# Mutational analysis of a minibinder against a Bacteroidales AraC family transcriptional regulator

The target was an AraC family transcriptional regulator from Bacteroidales.

Target sequence (possibly a single domain): MESCRSEPLKFVCNKKIDINPKEYWEEIMQLTFLNNKCGYLSLTRLSYDEDIYFEYNDQIYFLYSNVNNIGFRLEDSVLTIEVDNPTKGNLPNTFIISIAQPFDNLDYILQVLFKKPAGNKCYH

Starting minibinder sequence: MKRRRLKDRIRRLIKLAQKLLDRIDEHGDDNDDDEVRLLRELARELKDELDDDDDDDDEELERKFKALAFAFVRIFFRDFIFRFRDQ

Predicted complex (target, then binder):
Amino acid sequence: MESCRSEPLKFVCNKKIDINPKEYWEEIMQLTFLNNKCGYLSLTRLSYDEDIYFEYNDQIYFLYSNVNNIGFRLEDSVLTIEVDNPTKGNLPNTFIISIAQPFDNLDYILQVLFKKPAGNKCYH
Amino acid sequence: MKRRRLKDRIRRLIKLAQKLLDRIDEHGDDNDDDEVRLLRELARELKDELDDDDDDDDEELERKFKALAFAFVRIFFRDFIFRFRDQ
């Protein structure tokens, strides 16, 4: 019997973490991880919605899932996001983001974006 | 029950989409992009359906909300990305 699983998407964030640059768009919550090789991973949620949209490097992965199906944990410089929802084909269900320069408020921003505290009980 | 909240979310999203489209129009002849045309078409179609007393069921309205949200987020992010790729 053949085993089917998605490999984690690993992303190195070594350039910048950008937080919604257009303050007049108060209904949009966006967090973008950038690397020095012109790569990016972006997470977007409309404030009145519960779906988070993931985009990786010009639509290679453009998917969404409800916050209730997503867990995250930030352990020092590594952010792990797990999506318990169907994706098309062999798209990843796990994102591992290594962050060169995390900042103090990142955990709080993630809690607001995902509408939940970080933790190891994220999956039901 | 949940239909009124869904209609309110749709109205807010249409306003947000129009705000983005107005911003794009300020740059002149950039209106012939296929993605911008799709956003404009979805927003107009959904606005018309809300104005005519809704006959769509809740599943159809939810599907249309998701289509509009997807189109909006895609274009909103494009503007953002160009700033980063030039650095």

All structures and binding outcomes described here were predicted computationally, and none was measured.

## F77D

F77D, in binder helix 3, was predicted to destabilize the complex severely. The phenylalanine had rested against target strand residues Y40, S42 and E55, whereas the variant could not be placed reliably on the target. Burying a carboxylate near target E55 was probably costly. The starting design remained the parent sequence.

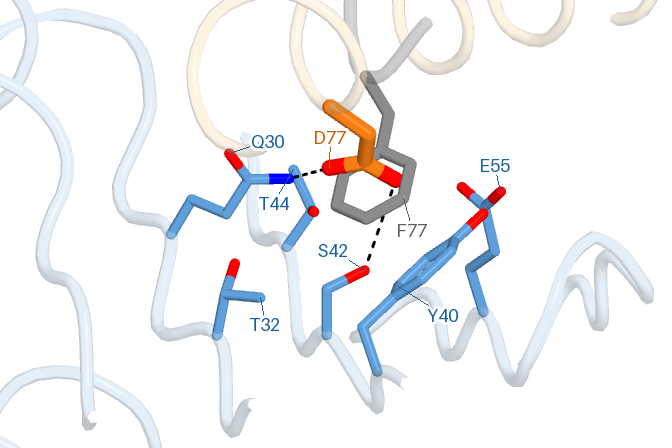
F77D, with the old side chain in gray, the new one in orange and target residues, including Y40, S42 and E55, in blue. Dashes in these pictures mark polar contacts in a single prediction; the text goes by what most predictions agree on, which may be fewer bonds.

## L16K

Predicted binding was greatly reduced by L16K in helix 1, and the mutation was discarded. Leucine had made nonpolar contact with target W25 and I28. No dependable binding mode emerged with lysine, despite the nearby target E27, so the contacts could not show why it fared so poorly.

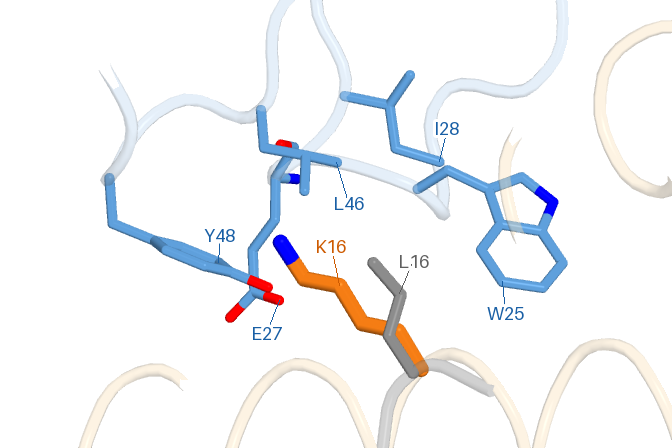
L16K superimposed on the parent pose, beside target W25, E27 and I28.

## R23I

R23I left predicted binding essentially unchanged and was not kept. This helix 1 arginine had only grazed target Y24 and W25, and isoleucine settled against the latter. Binder L16 meanwhile exchanged target I28 for Y48, suggesting that contacts were redistributed with little net benefit.

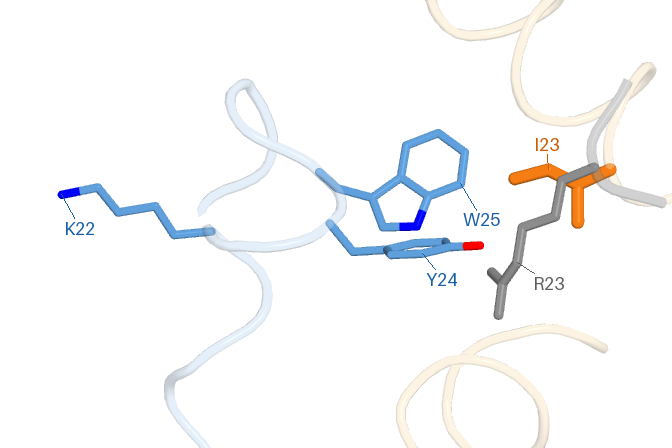
R23I near target K22, Y24 and W25.

## R9M

The helix 1 mutation R9M improved predicted binding. Arginine had lain against target loop residue Y48 and formed a salt bridge with its neighbor D49. Methionine kept only the tyrosine contact, and binder V73 separately lost touch with target F62. A flexible, uncharged chain may have covered the Y48 ring at a lower desolvation cost. The variant became the parent sequence.

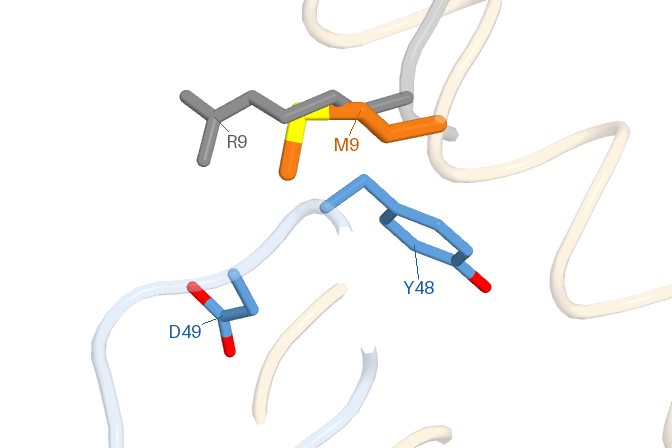
R9M alongside target Y48 and D49.

## L16D/V73L

The L16D/V73L variant was expected to be a stronger binder, and both mutations were carried forward. In helix 1, L16 had contacted target E27 and I28; aspartate instead hydrogen-bonded to target Y48, while sitting close to the like charge of E27. In helix 3, leucine retained valine's contact with target Y53 but loosened that with T44. Binder F72 also reached target W25. The new hydrogen bond may have offset the repulsion, but neither mutation was examined alone.

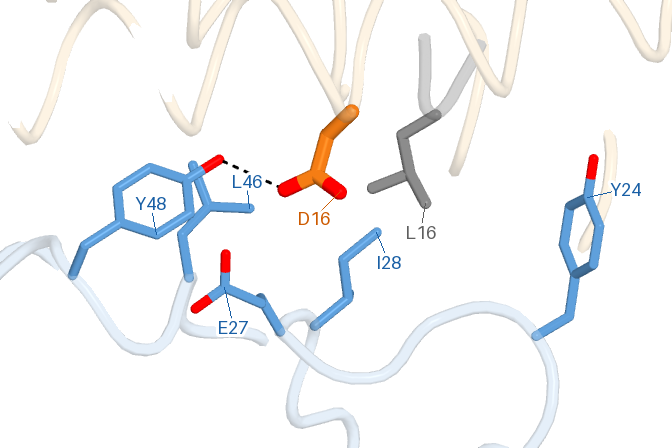
L16D among target E27, I28 and Y48.

## A69K/R74K

Together, A69K/R74K in helix 3 were predicted to stabilize the complex. Alanine had scarcely reached target L46 and Y53, whereas K69 lay along L46 and formed salt bridges with target D49 and D51. K74 lost arginine's contact with target F62. Binder F77 gained target Y53, while binder F70 and F72 lost target F62 and W25, respectively. Charge pairing with the acidic patch was a plausible, though not isolated, cause. Both mutations entered the parent sequence.

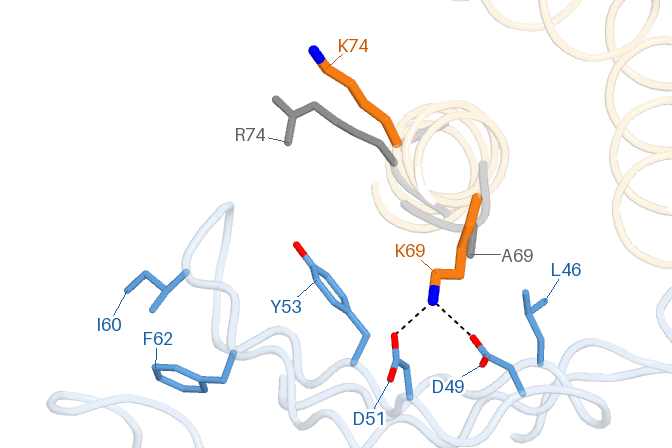
A69K/R74K with target L46, D49, D51 and F62.

## F70G

F70G made no appreciable difference to predicted binding. The helix 3 phenylalanine had touched target L63, and glycine found no lasting partner, implying that this contact contributed little. The parent sequence kept F70.

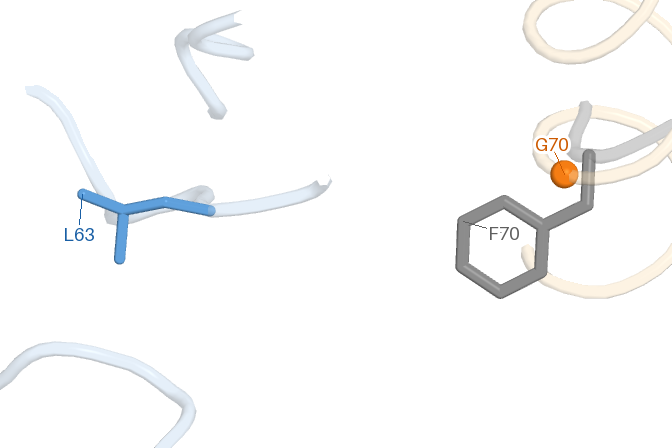
F70G next to target L63.

## F76R

With F76R in helix 3, the design was far less likely to bind, by the model. Phenylalanine had nestled against target W25 and I28, but arginine merely brushed target Y24 and I28. Among other shifts, target E27 switched its salt bridge from binder R12 to K19, which let go of target Y24. The hydrophobic patch apparently could not accommodate a charge in place of the ring, and F76 was retained.

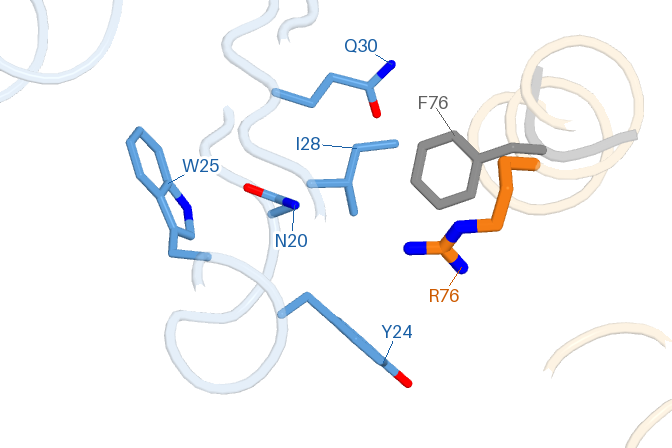
F76R facing target Y24, W25 and I28.

## F65M/R83Y

Predicted binding was about the same after F65M/R83Y in helix 3, and neither mutation was adopted. F65 had leaned on target D49, and R83 had formed a salt bridge with target D18. Neither replacement engaged the target consistently, although binder F72 regained target W25. The lost interactions were presumably minor or compensated.

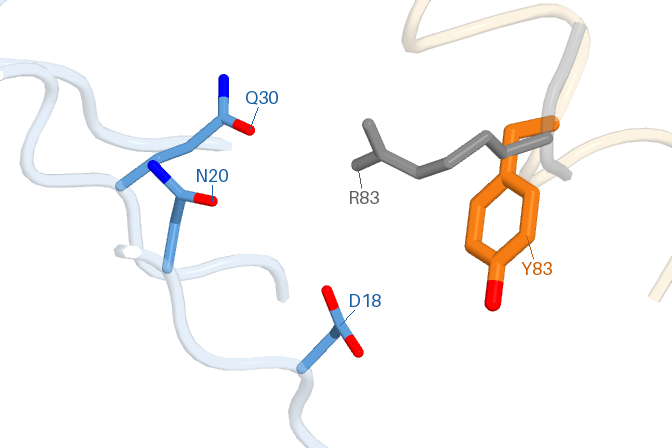
R83Y near target D18, N20 and Q30.

## M9W

M9W was expected to yield a weaker binder. Tryptophan contacted target Y48 as methionine had, but binder L13, a turn along helix 1, lost its nonpolar contact with that tyrosine. The bulky indole may have disturbed the fit around the ring. Methionine stayed.

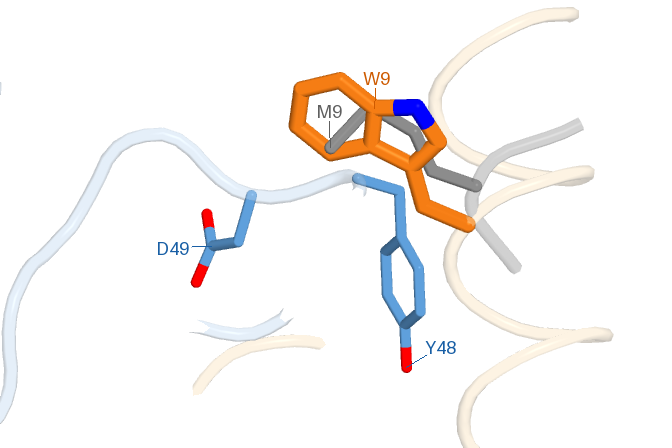
M9W beside target Y48 and D49.

## L73K

L73K reduced predicted binding and was set aside. Leucine had only lightly touched target T44 in this parent. Lysine extended to target Y53 and F62, while binder F77 lost its contact with Y53. An unpaired charge among aromatic rings probably cost more than the longer reach provided.

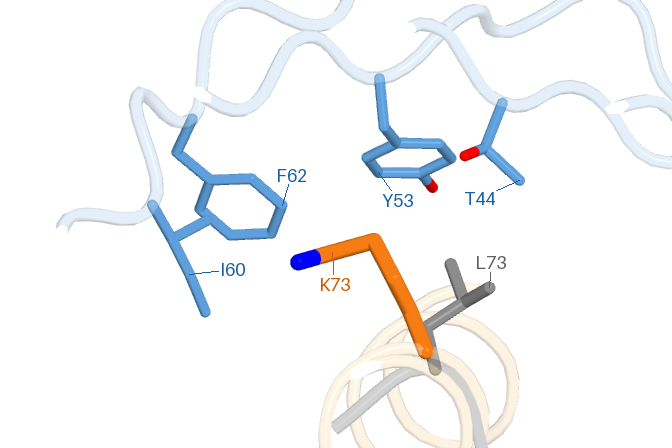
L73K with target T44, Y53 and F62.

## L73D/F76W

The combination L73D/F76W was predicted to destabilize the complex greatly. Binder L73 had skimmed target T44 and F76 had covered target W25 and I28, but the variant had no credible bound arrangement. A buried acid, an oversized ring or both could have been responsible. The parent sequence was retained.

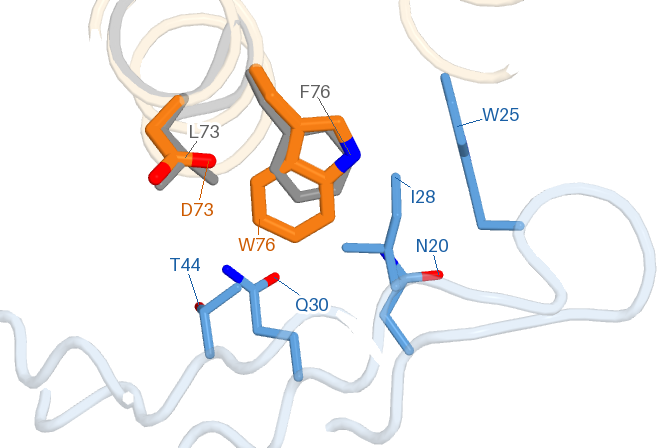
L73D/F76W overlaid on the parent pose, near target W25, I28 and T44.

## F65Y/F84L

F65Y/F84L made the design more likely to bind, by the model. The added hydroxyl at binder position 65 turned a simple contact with target D49 into a hydrogen bond. Toward the end of helix 3, leucine kept target L34 but gave up phenylalanine's contacts with target D18 and T32. Binder F77 also lost target Y53. A hydrogen-bond donor plausibly suited the acidic loop residue, although the contributions could not be separated. Both mutations were carried forward.

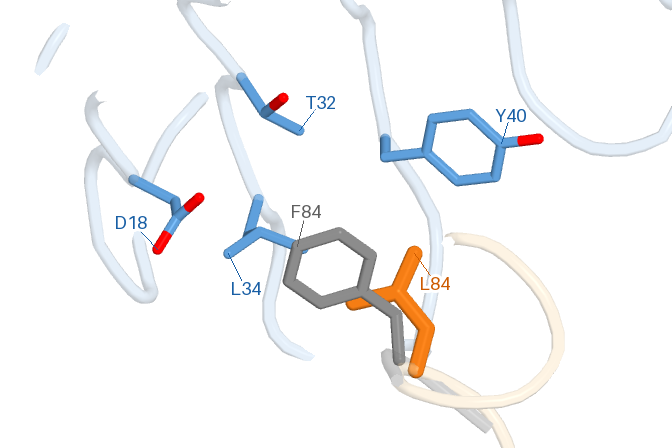
F84L against target D18, T32 and L34.

## R5Y/K19V

Predicted binding was reduced for R5Y/K19V in helix 1, so the pair was dropped. Either residue at binder position 5 made only glancing contact with target Y48. K19 had hydrogen-bonded to the backbone of target Y24 and lain across Y24 and W25, whereas valine reached only W25. Losing these lysine interactions was the likelier cause, even though binder R23 moved against Y24.

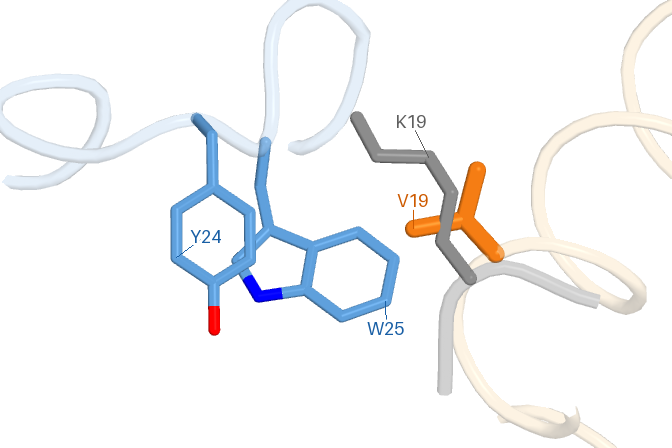
K19V beside target Y24 and W25.

## D16W/K19W

A much weaker binder was expected from D16W/K19W. Binder W16 contacted target Y24, E27 and I28 and hydrogen-bonded to E27, but lacked aspartate's bond to target Y48. Binder W19 touched target Y24 without lysine's hydrogen bonds or W25 contact. Binder L13 also lost its backbone hydrogen bond and nonpolar contact with Y48, suggesting that the large rings had shifted helix 1. Neither mutation was kept.

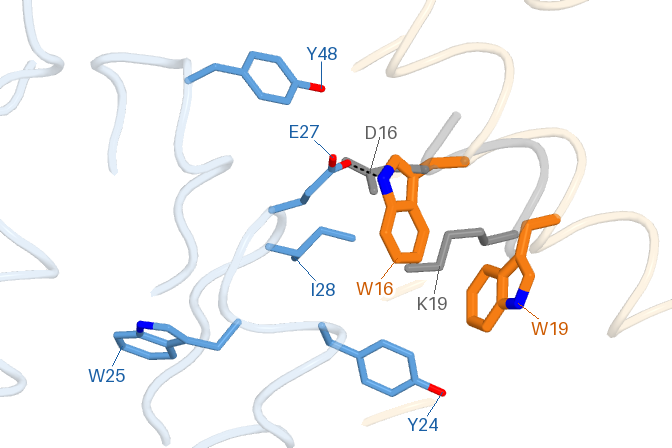
D16W/K19W among target Y24, W25, E27, I28 and Y48.

## F77Y

F77Y was neutral for predicted binding and was not adopted. Phenylalanine had contacted target T44 and E55. Tyrosine hydrogen-bonded to target T44 and the Y53 backbone and touched target E55 and F62, while binder K19 lost a backbone hydrogen bond to target Y24. The new bonds may only have repaid the cost of desolvating the hydroxyl.

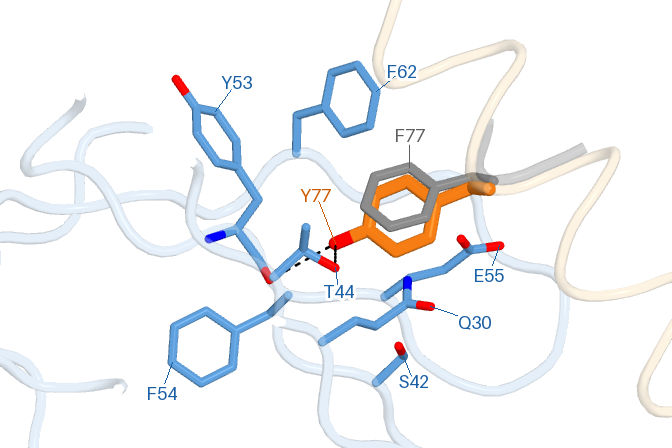
F77Y with target T44, Y53, E55 and F62.

## R5P

Predicted binding was effectively unchanged by R5P. Arginine had made marginal contact with target Y48, and proline made none that persisted. Its location near the start of helix 1 may explain why proline was tolerated. The parent sequence kept R5.

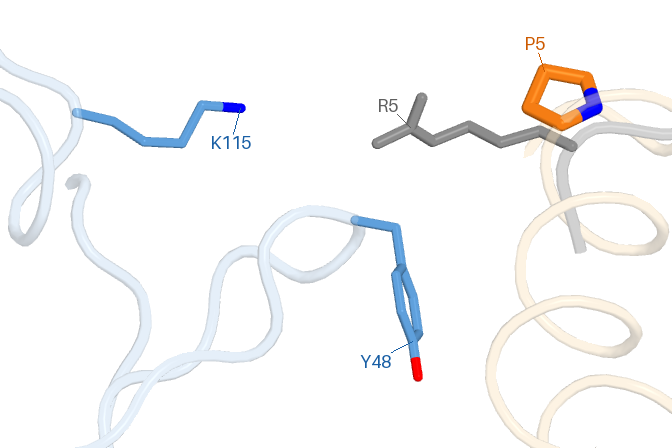
R5P near target Y48 and K115.

## L73Y

L73Y was predicted to destabilize the complex and was rejected. Leucine had rested on target Y53; tyrosine additionally reached target T44 and L46 and hydrogen-bonded to the L46 backbone. However, binder F80 lost target T32, and binder K19 lost a backbone hydrogen bond to target Y24. Accommodating the ring may have compromised the fit elsewhere.

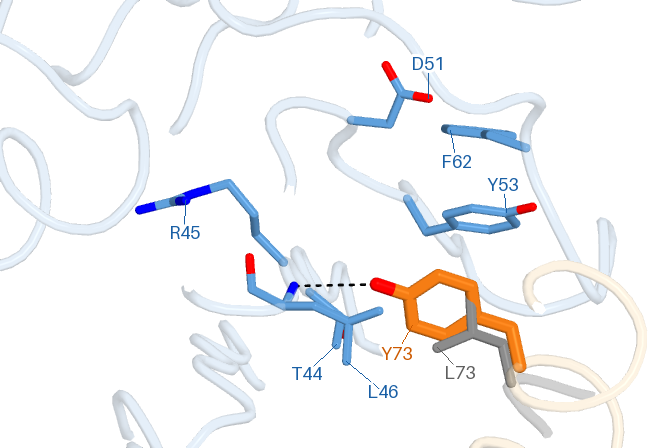
L73Y among target T44, L46 and Y53.

## F77V

F77V improved predicted binding and was incorporated into the parent sequence. Phenylalanine had contacted target T44 and E55, whereas valine sat against target Y53 and E55. Binder L73 and F76 both gained contact with T44, suggesting that the smaller side chain let helix 3 settle onto the target strands. This apparently outweighed the contacts that binder M9 and K69 lost with target D49 and Y53, respectively, and a lost backbone hydrogen bond between binder K19 and target Y24.

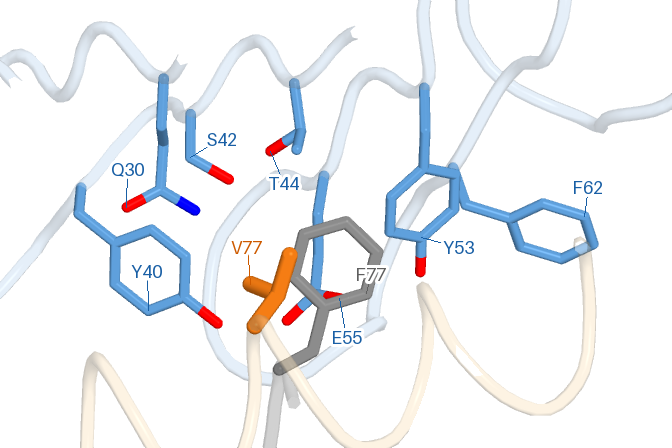
F77V facing target T44, Y53 and E55.

## R9M/L16D/F65Y/A69K/V73L/R74K/F77V/F84L

The best design combined these mutations. Its interface was modelled with confidence, and its predicted binding was greatly improved over the starting design.

Final sequence: MKRRRLKDMIRRLIKDAQKLLDRIDEHGDDNDDDEVRLLRELARELKDELDDDDDDDDEELERKYKALKFAFLKIFVRDFIFRLRDQ

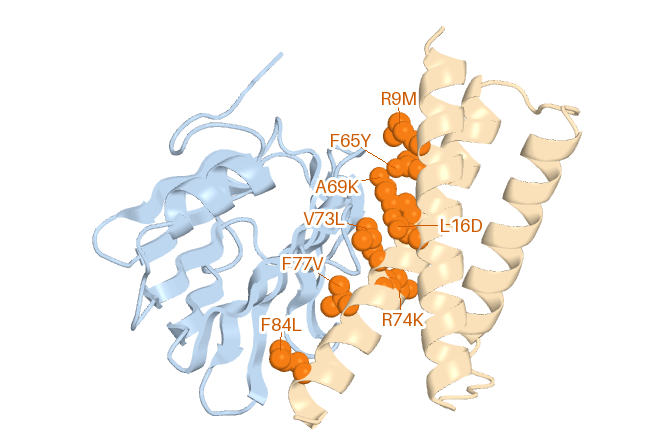
The final complex, with the target in pale blue, the binder in pale orange and side chains that differ from the start as orange spheres.

On binder helix 1, the predictions favored a close fit to target Y24, W25 and Y48. Methionine at position 9 did better than arginine or tryptophan, joining binder R12 and L13 around Y48, with R12 also pairing with target E27. Binder D16, adopted together with L73, hydrogen-bonded to Y48, while the long lysine at position 19 spanned Y24 and W25 and bonded to the target backbone.

On helix 3, they favored lysine at position 69 and tyrosine at 65 facing the acidic target patch of D49 and D51, although each arrived with another mutation. The center called for nonpolar side chains of suitable size: leucine at 73 against target T44 and Y53, phenylalanine at 76 against target W25 and I28, and a compact valine at 77. Binder F80, I81 and L84 extended this surface to target Q30, Y40 and L34, and binder R85 paired with target D58.

The predictions disfavored lysine at binder positions 16 and 73, arginine at 76, aspartate at 77, bulky rings at 9 and 73, and the paired mutations that replaced K19. Extra local contacts did not help when they came at the expense of established interactions with target Y24 and Y48.